# Substitutions in an antibody Fv modelled against ferrous iron transport protein A

## The covered surface

The binder, an antibody Fv, covered a patch of strands and loops on ferrous iron transport protein A from Gammaproteobacteria, where basic side chains lay beside exposed hydrophobic ones. All structures and binding outcomes were computed, and none was tested by experiment.

Target sequence: MLTLWDAPKGASVTITGLKQGLHQLVLNRLSEMGLDQGQTVLCLRRSPFNGPVVVAIADCVYSLEQQIASHIFIQPLS

Starting design: VH: EVQLQESGAELMKPGASVKISCKATGYLIKIHDIEWIKQRPGHSLEWIGEILPIIDEPYYNEKVKGKVTFTADASSNTAYMQLSSLTSEDSAVYYCARIDADRAYWGQGTTLTVSS VL: DIELTQSPATLSVTPGDSVSLSCRASQSVGDYLHWYQQKSHESPRLLIKYADERASGIPSRFSGSGSGTDFTLSINSVETEDFGVYFCQQDQGSELTFGGGTKLDIK

Folding the sequences together gives this model.
Amino acid sequence: MLTLWDAPKGASVTITGLKQGLHQLVLNRLSEMGLDQGQTVLCLRRSPFNGPVVVAIADCVYSLEQQIASHIFIQPLS
Amino acid sequence: EVQLQESGAELMKPGASVKISCKATGYLIKIHDIEWIKQRPGHSLEWIGEILPIIDEPYYNEKVKGKVTFTADASSNTAYMQLSSLTSEDSAVYYCARIDADRAYWGQGTTLTVSS
Amino acid sequence: DIELTQSPATLSVTPGDSVSLSCRASQSVGDYLHWYQQKSHESPRLLIKYADERASGIPSRFSGSGSGTDFTLSINSVETEDFGVYFCQQDQGSELTFGGGTKLDIK
């Protein structure tokens, strides 16, 4: 399955679920950011040197490290 | 129609600084990375780095550490690269580009000549 | 650092010939290998993205193949407008690197 870490720069994707293994506090934070199943996310940057991915969710911009972004399953917008 | 328009050619002395501009039309630069690429005559293309204007976060190639500074002005839809402490090694064509999964848009290039 | 080695450095052909240009990566770049054409005094033009997908507006005589470390750009029946320099470029880790180029000359 593709994760948010794999999203191409400039692509819009839909969150399809979360991979198990994240601490509950992290899961709570992701929910507060709007990273829920069905949410559309725009990938603004795949940072060089394995730095964080930068995404837009609604009107907010977030940086997500590999450990977090690799636990967020996605699919391309059809 | 998407276009990137760079500033004109520059003739500079060693030790000076220069600021090259890259104005976008047909899209807003705020949420798209702008890449900067160097090409010396007879050489291949060399990535200098990128900036994502909405978070004002540049990344630089390690080889240009301390040489370049990227900025962007969303209100004029223009990105900038400043080169400092110029030497003859900085003589090249400099491109700005937007390179996404689907498309690549390149400026026309800015020729910089540094002569002693 | 990922190095891209292109061969040959120069390729002299007559219009109508078919050619293949090679790009070899020092380590796997998966499918994150792209091809550009650059004519004298012009900006690079994207030809092939992700190893084998033609960019919009690129004639079908251009095709790409390969994955991992060995990639090929093929031009079937070269036309006079195709002469110039061809670069491969990778962005597997989002850092961009370019090959040294292959110059396609008229024979």

The prefixes H: and L: mark the binder's heavy and light chains, each numbered sequentially; unprefixed residues belong to the target. Initially, H:Asp33, H:Glu35 and H:Glu50 formed salt bridges in the basic area made by Lys9 and Arg45. CDR-H2 covered Leu44, Val54 and Val61, and met CDR-L3 at Pro48. Each mutant was built on, and compared with, the best design so far, called the incumbent.

## Contacts from Lys9 to Pro48

Against the target, H:Ile31 to Leu with H:Asp33 to Asn made for a worse predicted binder. In CDR-H1, H:Ile31 had rested against Leu44, while H:Asp33 had formed salt bridges with Lys9 and Arg45. Asparagine removed that charge and leucine shifted the branch point, but the mutant could not be placed reliably, leaving the cause open.

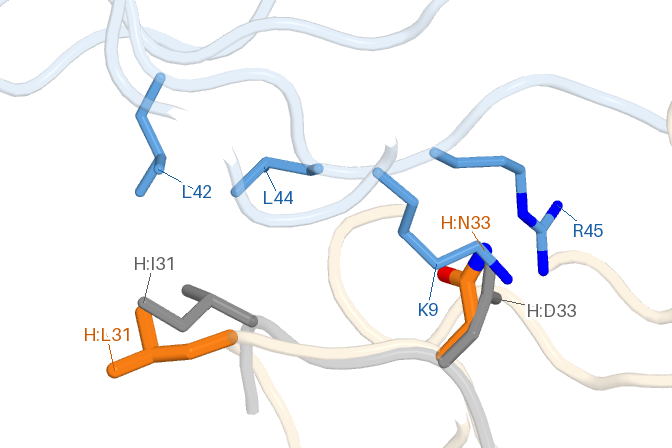
H:Asp33 to Asn and H:Ile31 to Leu are overlaid on the incumbent's pose near Lys9, Leu44 and Arg45, with old side chains gray, new ones orange and target residues blue. These views use one predicted model apiece and draw its polar contacts as dashes; only those that persist from model to model count as bonds in the text.

The mutant combining H:Asp33 to Tyr and H:Tyr59 to Phe was impaired in predicted binding. H:Tyr59, in CDR-H2, had lain along Arg45, Ser47 and Pro48, and phenylalanine kept its ring without the hydroxyl. Tyrosine at H:33 may have crowded Lys9 and Arg45, although no dependable model emerged to show this.

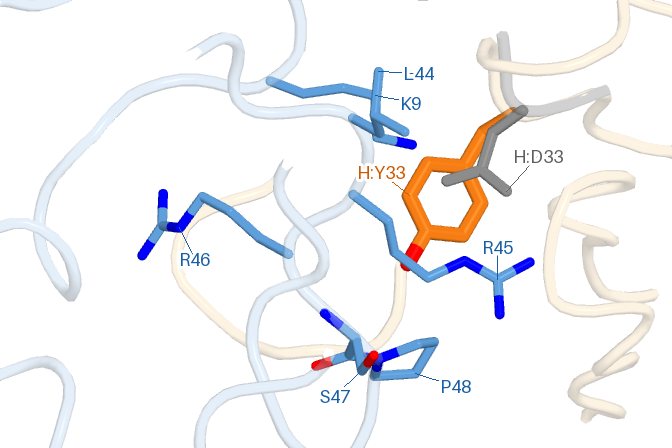
H:Asp33 to Tyr is overlaid on the incumbent's pose near Lys9, Leu44 and Arg45.

For H:Tyr59 to His with L:Gln92 to Leu, the computed verdict was unfavorable. L:Gln92, in CDR-L3, had only grazed Arg46. The smaller, more polar histidine ring may have covered Arg45, Ser47 and Pro48 less well, but the mutant's placement was uncertain.

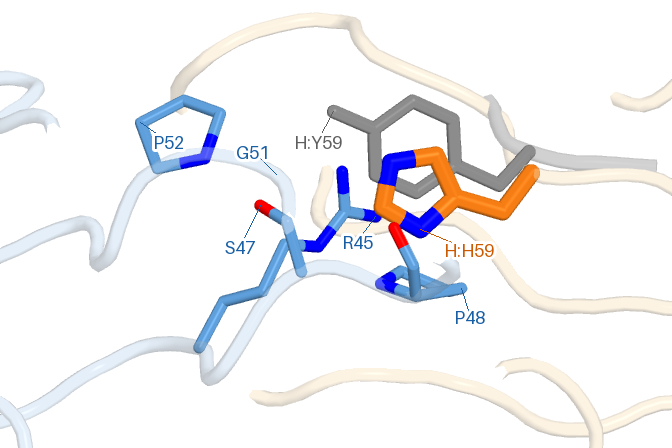
H:Tyr59 to His is overlaid on the incumbent's pose beside Arg45, Ser47 and Pro48.

The mutant carrying H:Ile31 to Lys and H:Tyr59 to Phe was predicted to bind worse than the incumbent. It put a charge where isoleucine had met Leu44 and again removed the hydroxyl from the ring beside Pro48. The new contacts could not be established, nor either substitution singled out.

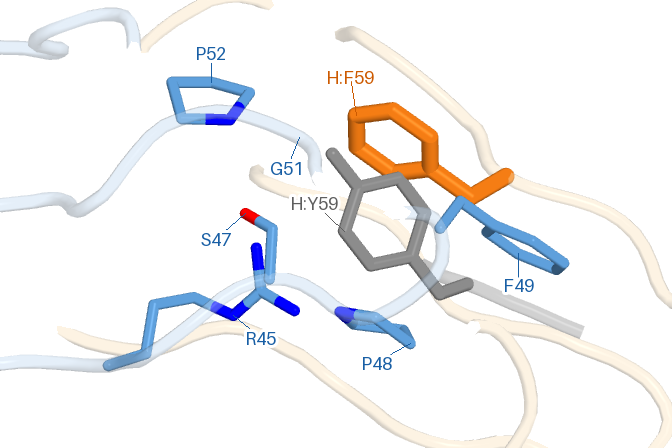
H:Tyr59 to Phe is shown with Arg45, Ser47, Pro48 and Phe49.

With H:Asp33 to Arg and H:Leu52 to Ile, the binder was expected to hold the target less firmly. Arginine brought a long, positive side chain toward Lys9 and Arg45, plausibly repelling them, while isoleucine reshaped the CDR-H2 contact with Leu44, Arg45 and Val54. No trustworthy complex was obtained, and the starting design remained the incumbent.

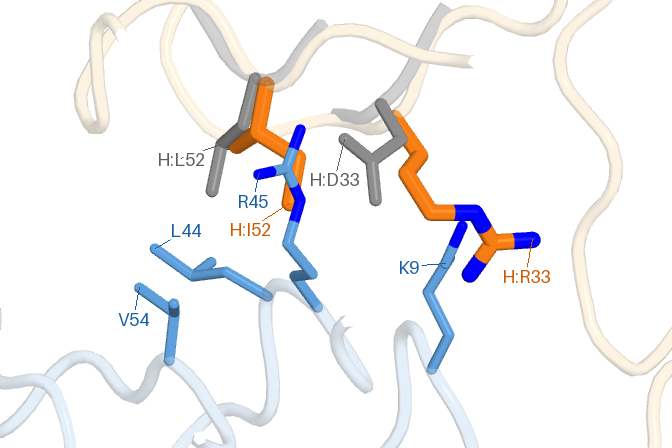
H:Asp33 to Arg and H:Leu52 to Ile are overlaid on the incumbent's pose near Lys9, Leu44, Arg45 and Val54.

## The CDR3 loops and the Lys9 site

H:Asp102 to Tyr with L:Gln92 to Leu made for a better predicted binder, which became the incumbent. Position H:102, in CDR-H3, had no persistent target contact before or after, and L:92 lost its faint contact with Arg46. H:Tyr59 newly reached Phe49, so the effect may have been indirect. The tolerance of L:Leu92 here suggested that histidine had been the liability in its earlier pairing.

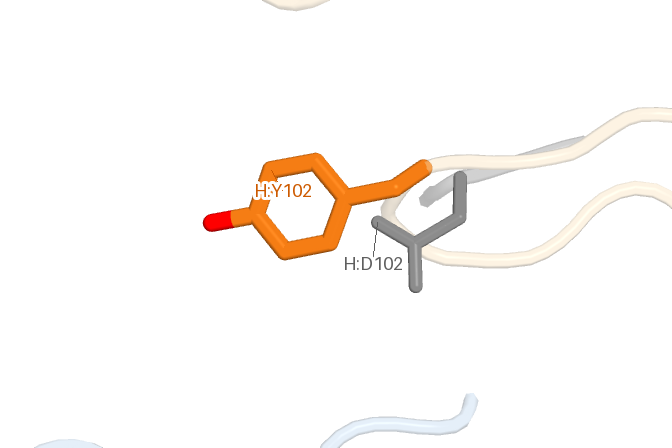
H:Asp102 to Tyr is shown, with no target residue close enough to be drawn.

The mutant with H:Asp33 to Thr and L:Gly93 to Thr was greatly improved in predicted binding, and both substitutions were carried forward. H:Thr33 exchanged the salt bridges for a hydrogen bond to Lys9 and still lay against Lys9 and Arg45. Position L:93 made no lasting contact in either form.

Elsewhere, H:Leu52 met Leu44, H:Ile55 met Val54, and H:Ile99 gained a backbone hydrogen bond to Lys9. L:Tyr32 lost its hydrogen bond to the Asp6 backbone, and L:Tyr50 left Pro8. A compact hydroxyl-bearing residue may have suited Lys9 better than another carboxylate near H:Glu35 and H:Glu50, although its contribution was not isolated.

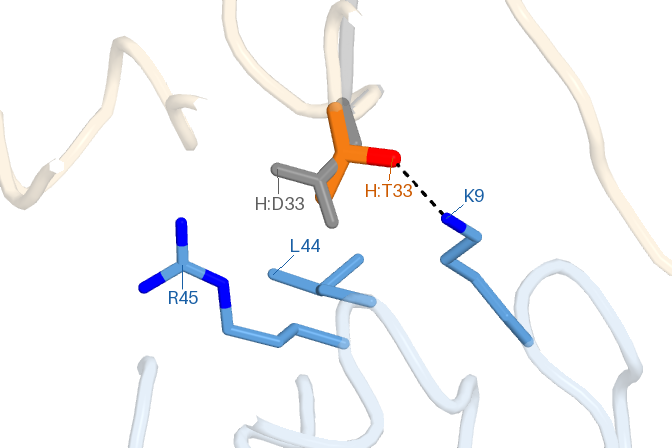
H:Asp33 to Thr is shown with Lys9, Leu44 and Arg45.

## The edges of the patch

For L:Gly30 to Lys with L:Glu95 to Leu, the predicted verdict was unfavorable. In CDR-L1, L:Lys30 formed a salt bridge with Asp6 where glycine had made no steady contact, and L:Tyr32 regained its bond to that residue's backbone. L:Leu95 touched Pro48 and Phe49 but lacked the glutamate's hydrogen bond to the Phe49 backbone. Framework residue H:Trp47 lost Pro48 and Phe49, and H:Thr33 lost Arg45; these losses apparently outweighed the gains.

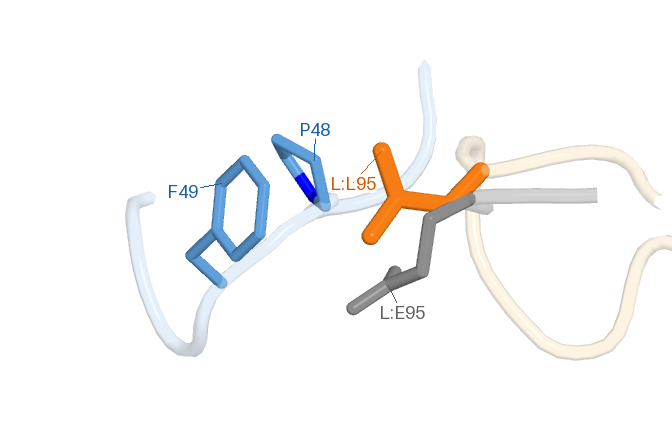
L:Glu95 to Leu is shown with Pro48 and Phe49.

The mutant carrying H:Ile31 to Lys and H:Pro58 to Gly was predicted to bind about as well as the incumbent, and was not retained. H:Lys31 traded marginal contacts with Leu42 and Leu44 for a salt bridge with Asp59, while H:58 lost a slight contact with Arg45. The binder shifted: H:Ile54 gained Asp59 and Val61, H:Thr33 packed against Leu44 instead of Lys9 and Arg45, and H:Trp47 left Pro48. Gains and losses seemed to cancel.

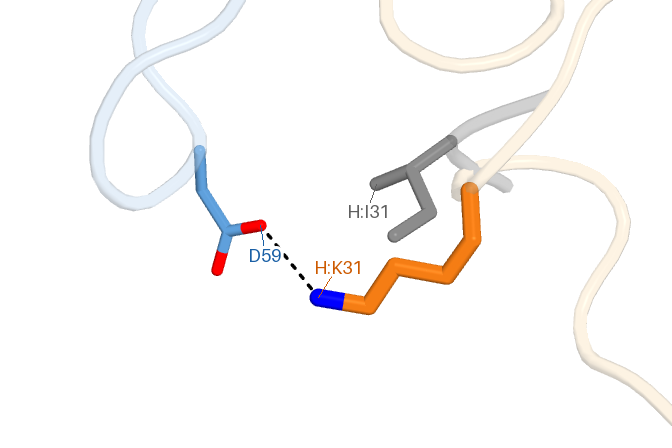
H:Ile31 to Lys is shown with Asp59, the old binder overlaid on the new pose.

## CDR-H1 and the Pro48–Phe49 loop

With H:Ile31 to Thr and H:Thr33 to Val, the modelled binder held the target much less firmly. H:Thr31 brushed Leu42 and Leu44 as isoleucine had. H:Val33 still touched Lys9 but lost the hydrogen bond and the Arg45 contact. Because valine resembles threonine with a methyl replacing the hydroxyl, the missing polar group was the likeliest cause, though H:Thr31 may have contributed.

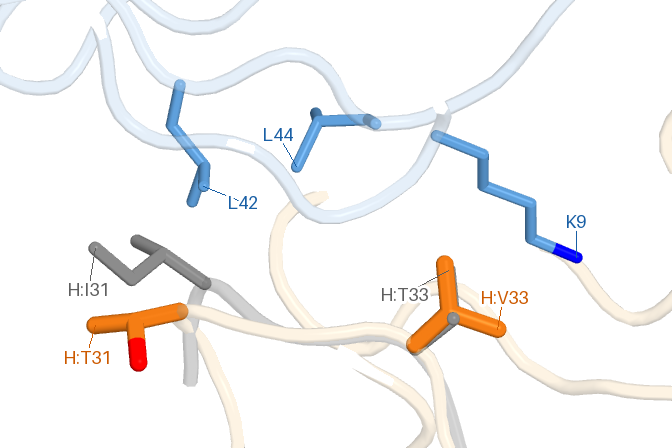
H:Thr33 to Val and H:Ile31 to Thr are shown with Lys9, Leu42 and Leu44, the old binder overlaid on the new pose.

H:Tyr59 to His with L:Ser94 to Tyr made for a far worse predicted binder. H:Tyr59 had spanned Arg45, Ser47, Pro48 and Phe49, while L:Ser94 had hydrogen-bonded to the Arg46 backbone and touched Pro48. Shrinking one neighbor of Pro48 and enlarging another may have spoiled the fit, but the resulting arrangement was unresolved.

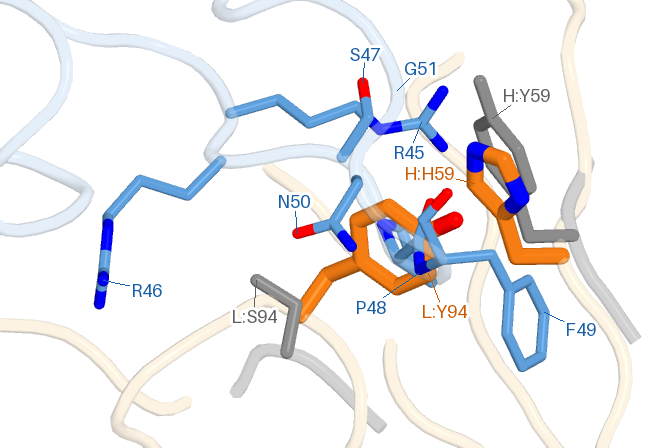
H:Tyr59 to His and L:Ser94 to Tyr are overlaid on the incumbent's pose along Arg45 through Phe49.

## The strand face and its charged neighbors

The mutant with H:Leu52 to Ala and L:Glu95 to Trp was severely impaired in predicted binding. Alanine was probably too short to replace leucine against Leu44, Arg45 and Val54, and tryptophan put bulk where glutamate had bonded to the Phe49 backbone. Without a credible docked structure, these effects could not be separated.

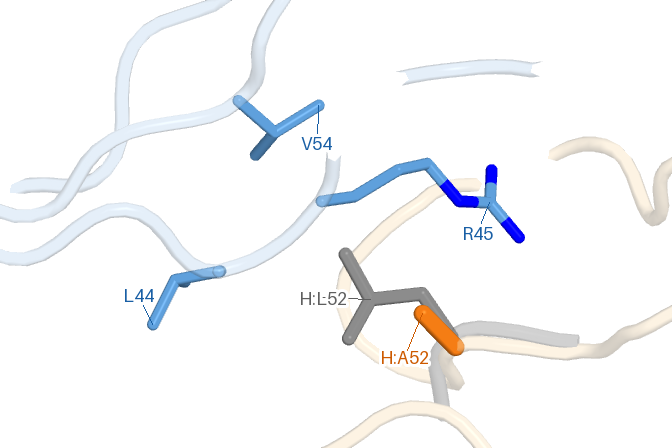
H:Leu52 to Ala is overlaid on the incumbent's pose near Leu44, Arg45 and Val54.

For H:Ile55 to Leu with L:Asp91 to Gly, the computed verdict was favorable, and this mutant became the incumbent. H:Leu55 preserved the hydrophobic contact between CDR-H2 and Val54. Position L:91 gave up a marginal contact with Arg46, and H:Thr33 no longer packed against Lys9. These contact changes did not explain the improvement.

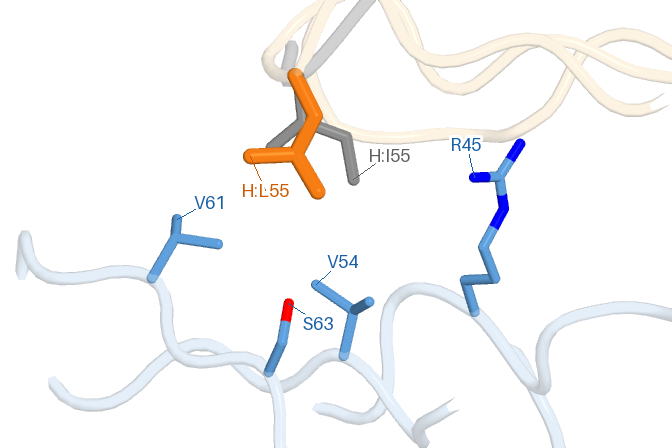
H:Ile55 to Leu is shown with Arg45, Val54, Val61 and Ser63.

The mutant carrying H:Glu35 to Gln and H:Glu50 to Gln was predicted to bind far worse than the incumbent. H:Glu35 had formed a salt bridge with Lys9, and H:Glu50 had paired with Arg45 while touching Pro48. No reliable binding mode was found. Since glutamine keeps nearly the same shape, at least one of these charges was probably important.

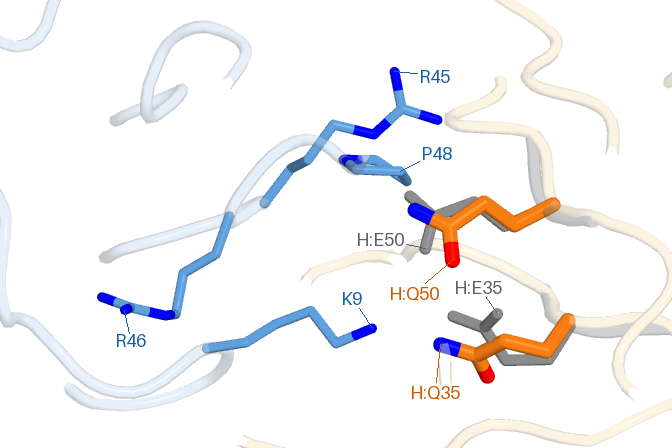
H:Glu50 to Gln and H:Glu35 to Gln are overlaid on the incumbent's pose near Lys9, Arg45 and Pro48.

With H:Leu52 to Tyr and H:Ile54 to Val, the binder was expected to hold the target much less firmly. H:Leu52 had sat against Arg45 and Val54, whereas H:Ile54 had only skimmed Val61. An oversized ring at H:52 was the more plausible cause, though the modelled placement was too uncertain to confirm it.

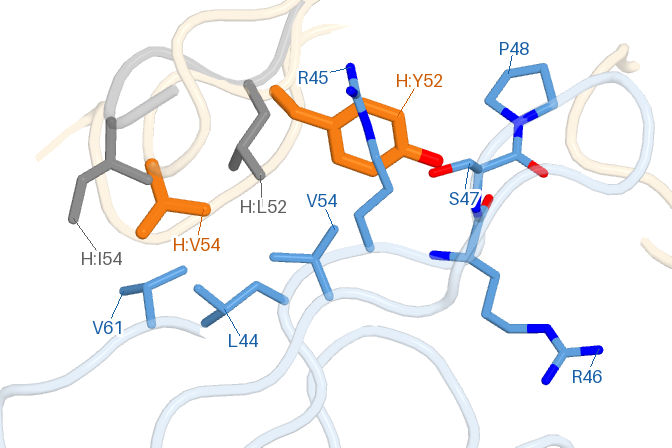
H:Leu52 to Tyr and H:Ile54 to Val are overlaid on the incumbent's pose near Arg45, Val54 and Val61.

## The interface as a whole

The best design carried H:Thr33, H:Leu55, H:Tyr102, L:Gly91, L:Leu92 and L:Thr93. Its interface was modelled with confidence, with H:Tyr102 now touching Ala11, and its predicted binding far exceeded that of the starting design.

Final design: VH: EVQLQESGAELMKPGASVKISCKATGYLIKIHTIEWIKQRPGHSLEWIGEILPILDEPYYNEKVKGKVTFTADASSNTAYMQLSSLTSEDSAVYYCARIDAYRAYWGQGTTLTVSS VL: DIELTQSPATLSVTPGDSVSLSCRASQSVGDYLHWYQQKSHESPRLLIKYADERASGIPSRFSGSGSGTDFTLSINSVETEDFGVYFCQQGLTSELTFGGGTKLDIK

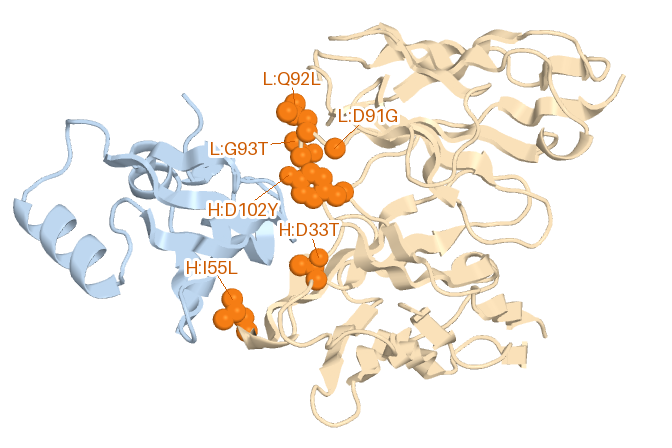
The final complex is shown with the target pale blue, the binder pale orange and side chains that differ from the start as orange spheres.

The predictions favored glutamates at H:35 and H:50 to pair with Lys9 and Arg45, and threonine at H:33 to hydrogen-bond to Lys9. H:Glu57 also engaged Arg45, and the CDR-H3 backbone bonded to Lys9. Around Val54, they favored leucines at H:52 and H:55. At the Pro48–Phe49 loop, they favored the rings of H:Trp47 and H:Tyr59, with polar L:Ser94 and L:Glu95 bonding to the target backbone.

Because substitutions were tested in pairs, these preferences remained inferences. The predictions argued against neutralizing both heavy-chain glutamates, placing bulky or purely hydrophobic residues at H:33, reshaping H:Leu52, replacing H:Tyr59, or putting hydrophobic bulk at L:94 and L:95. New salt bridges at the rim brought no net predicted gain when central contacts were lost with them.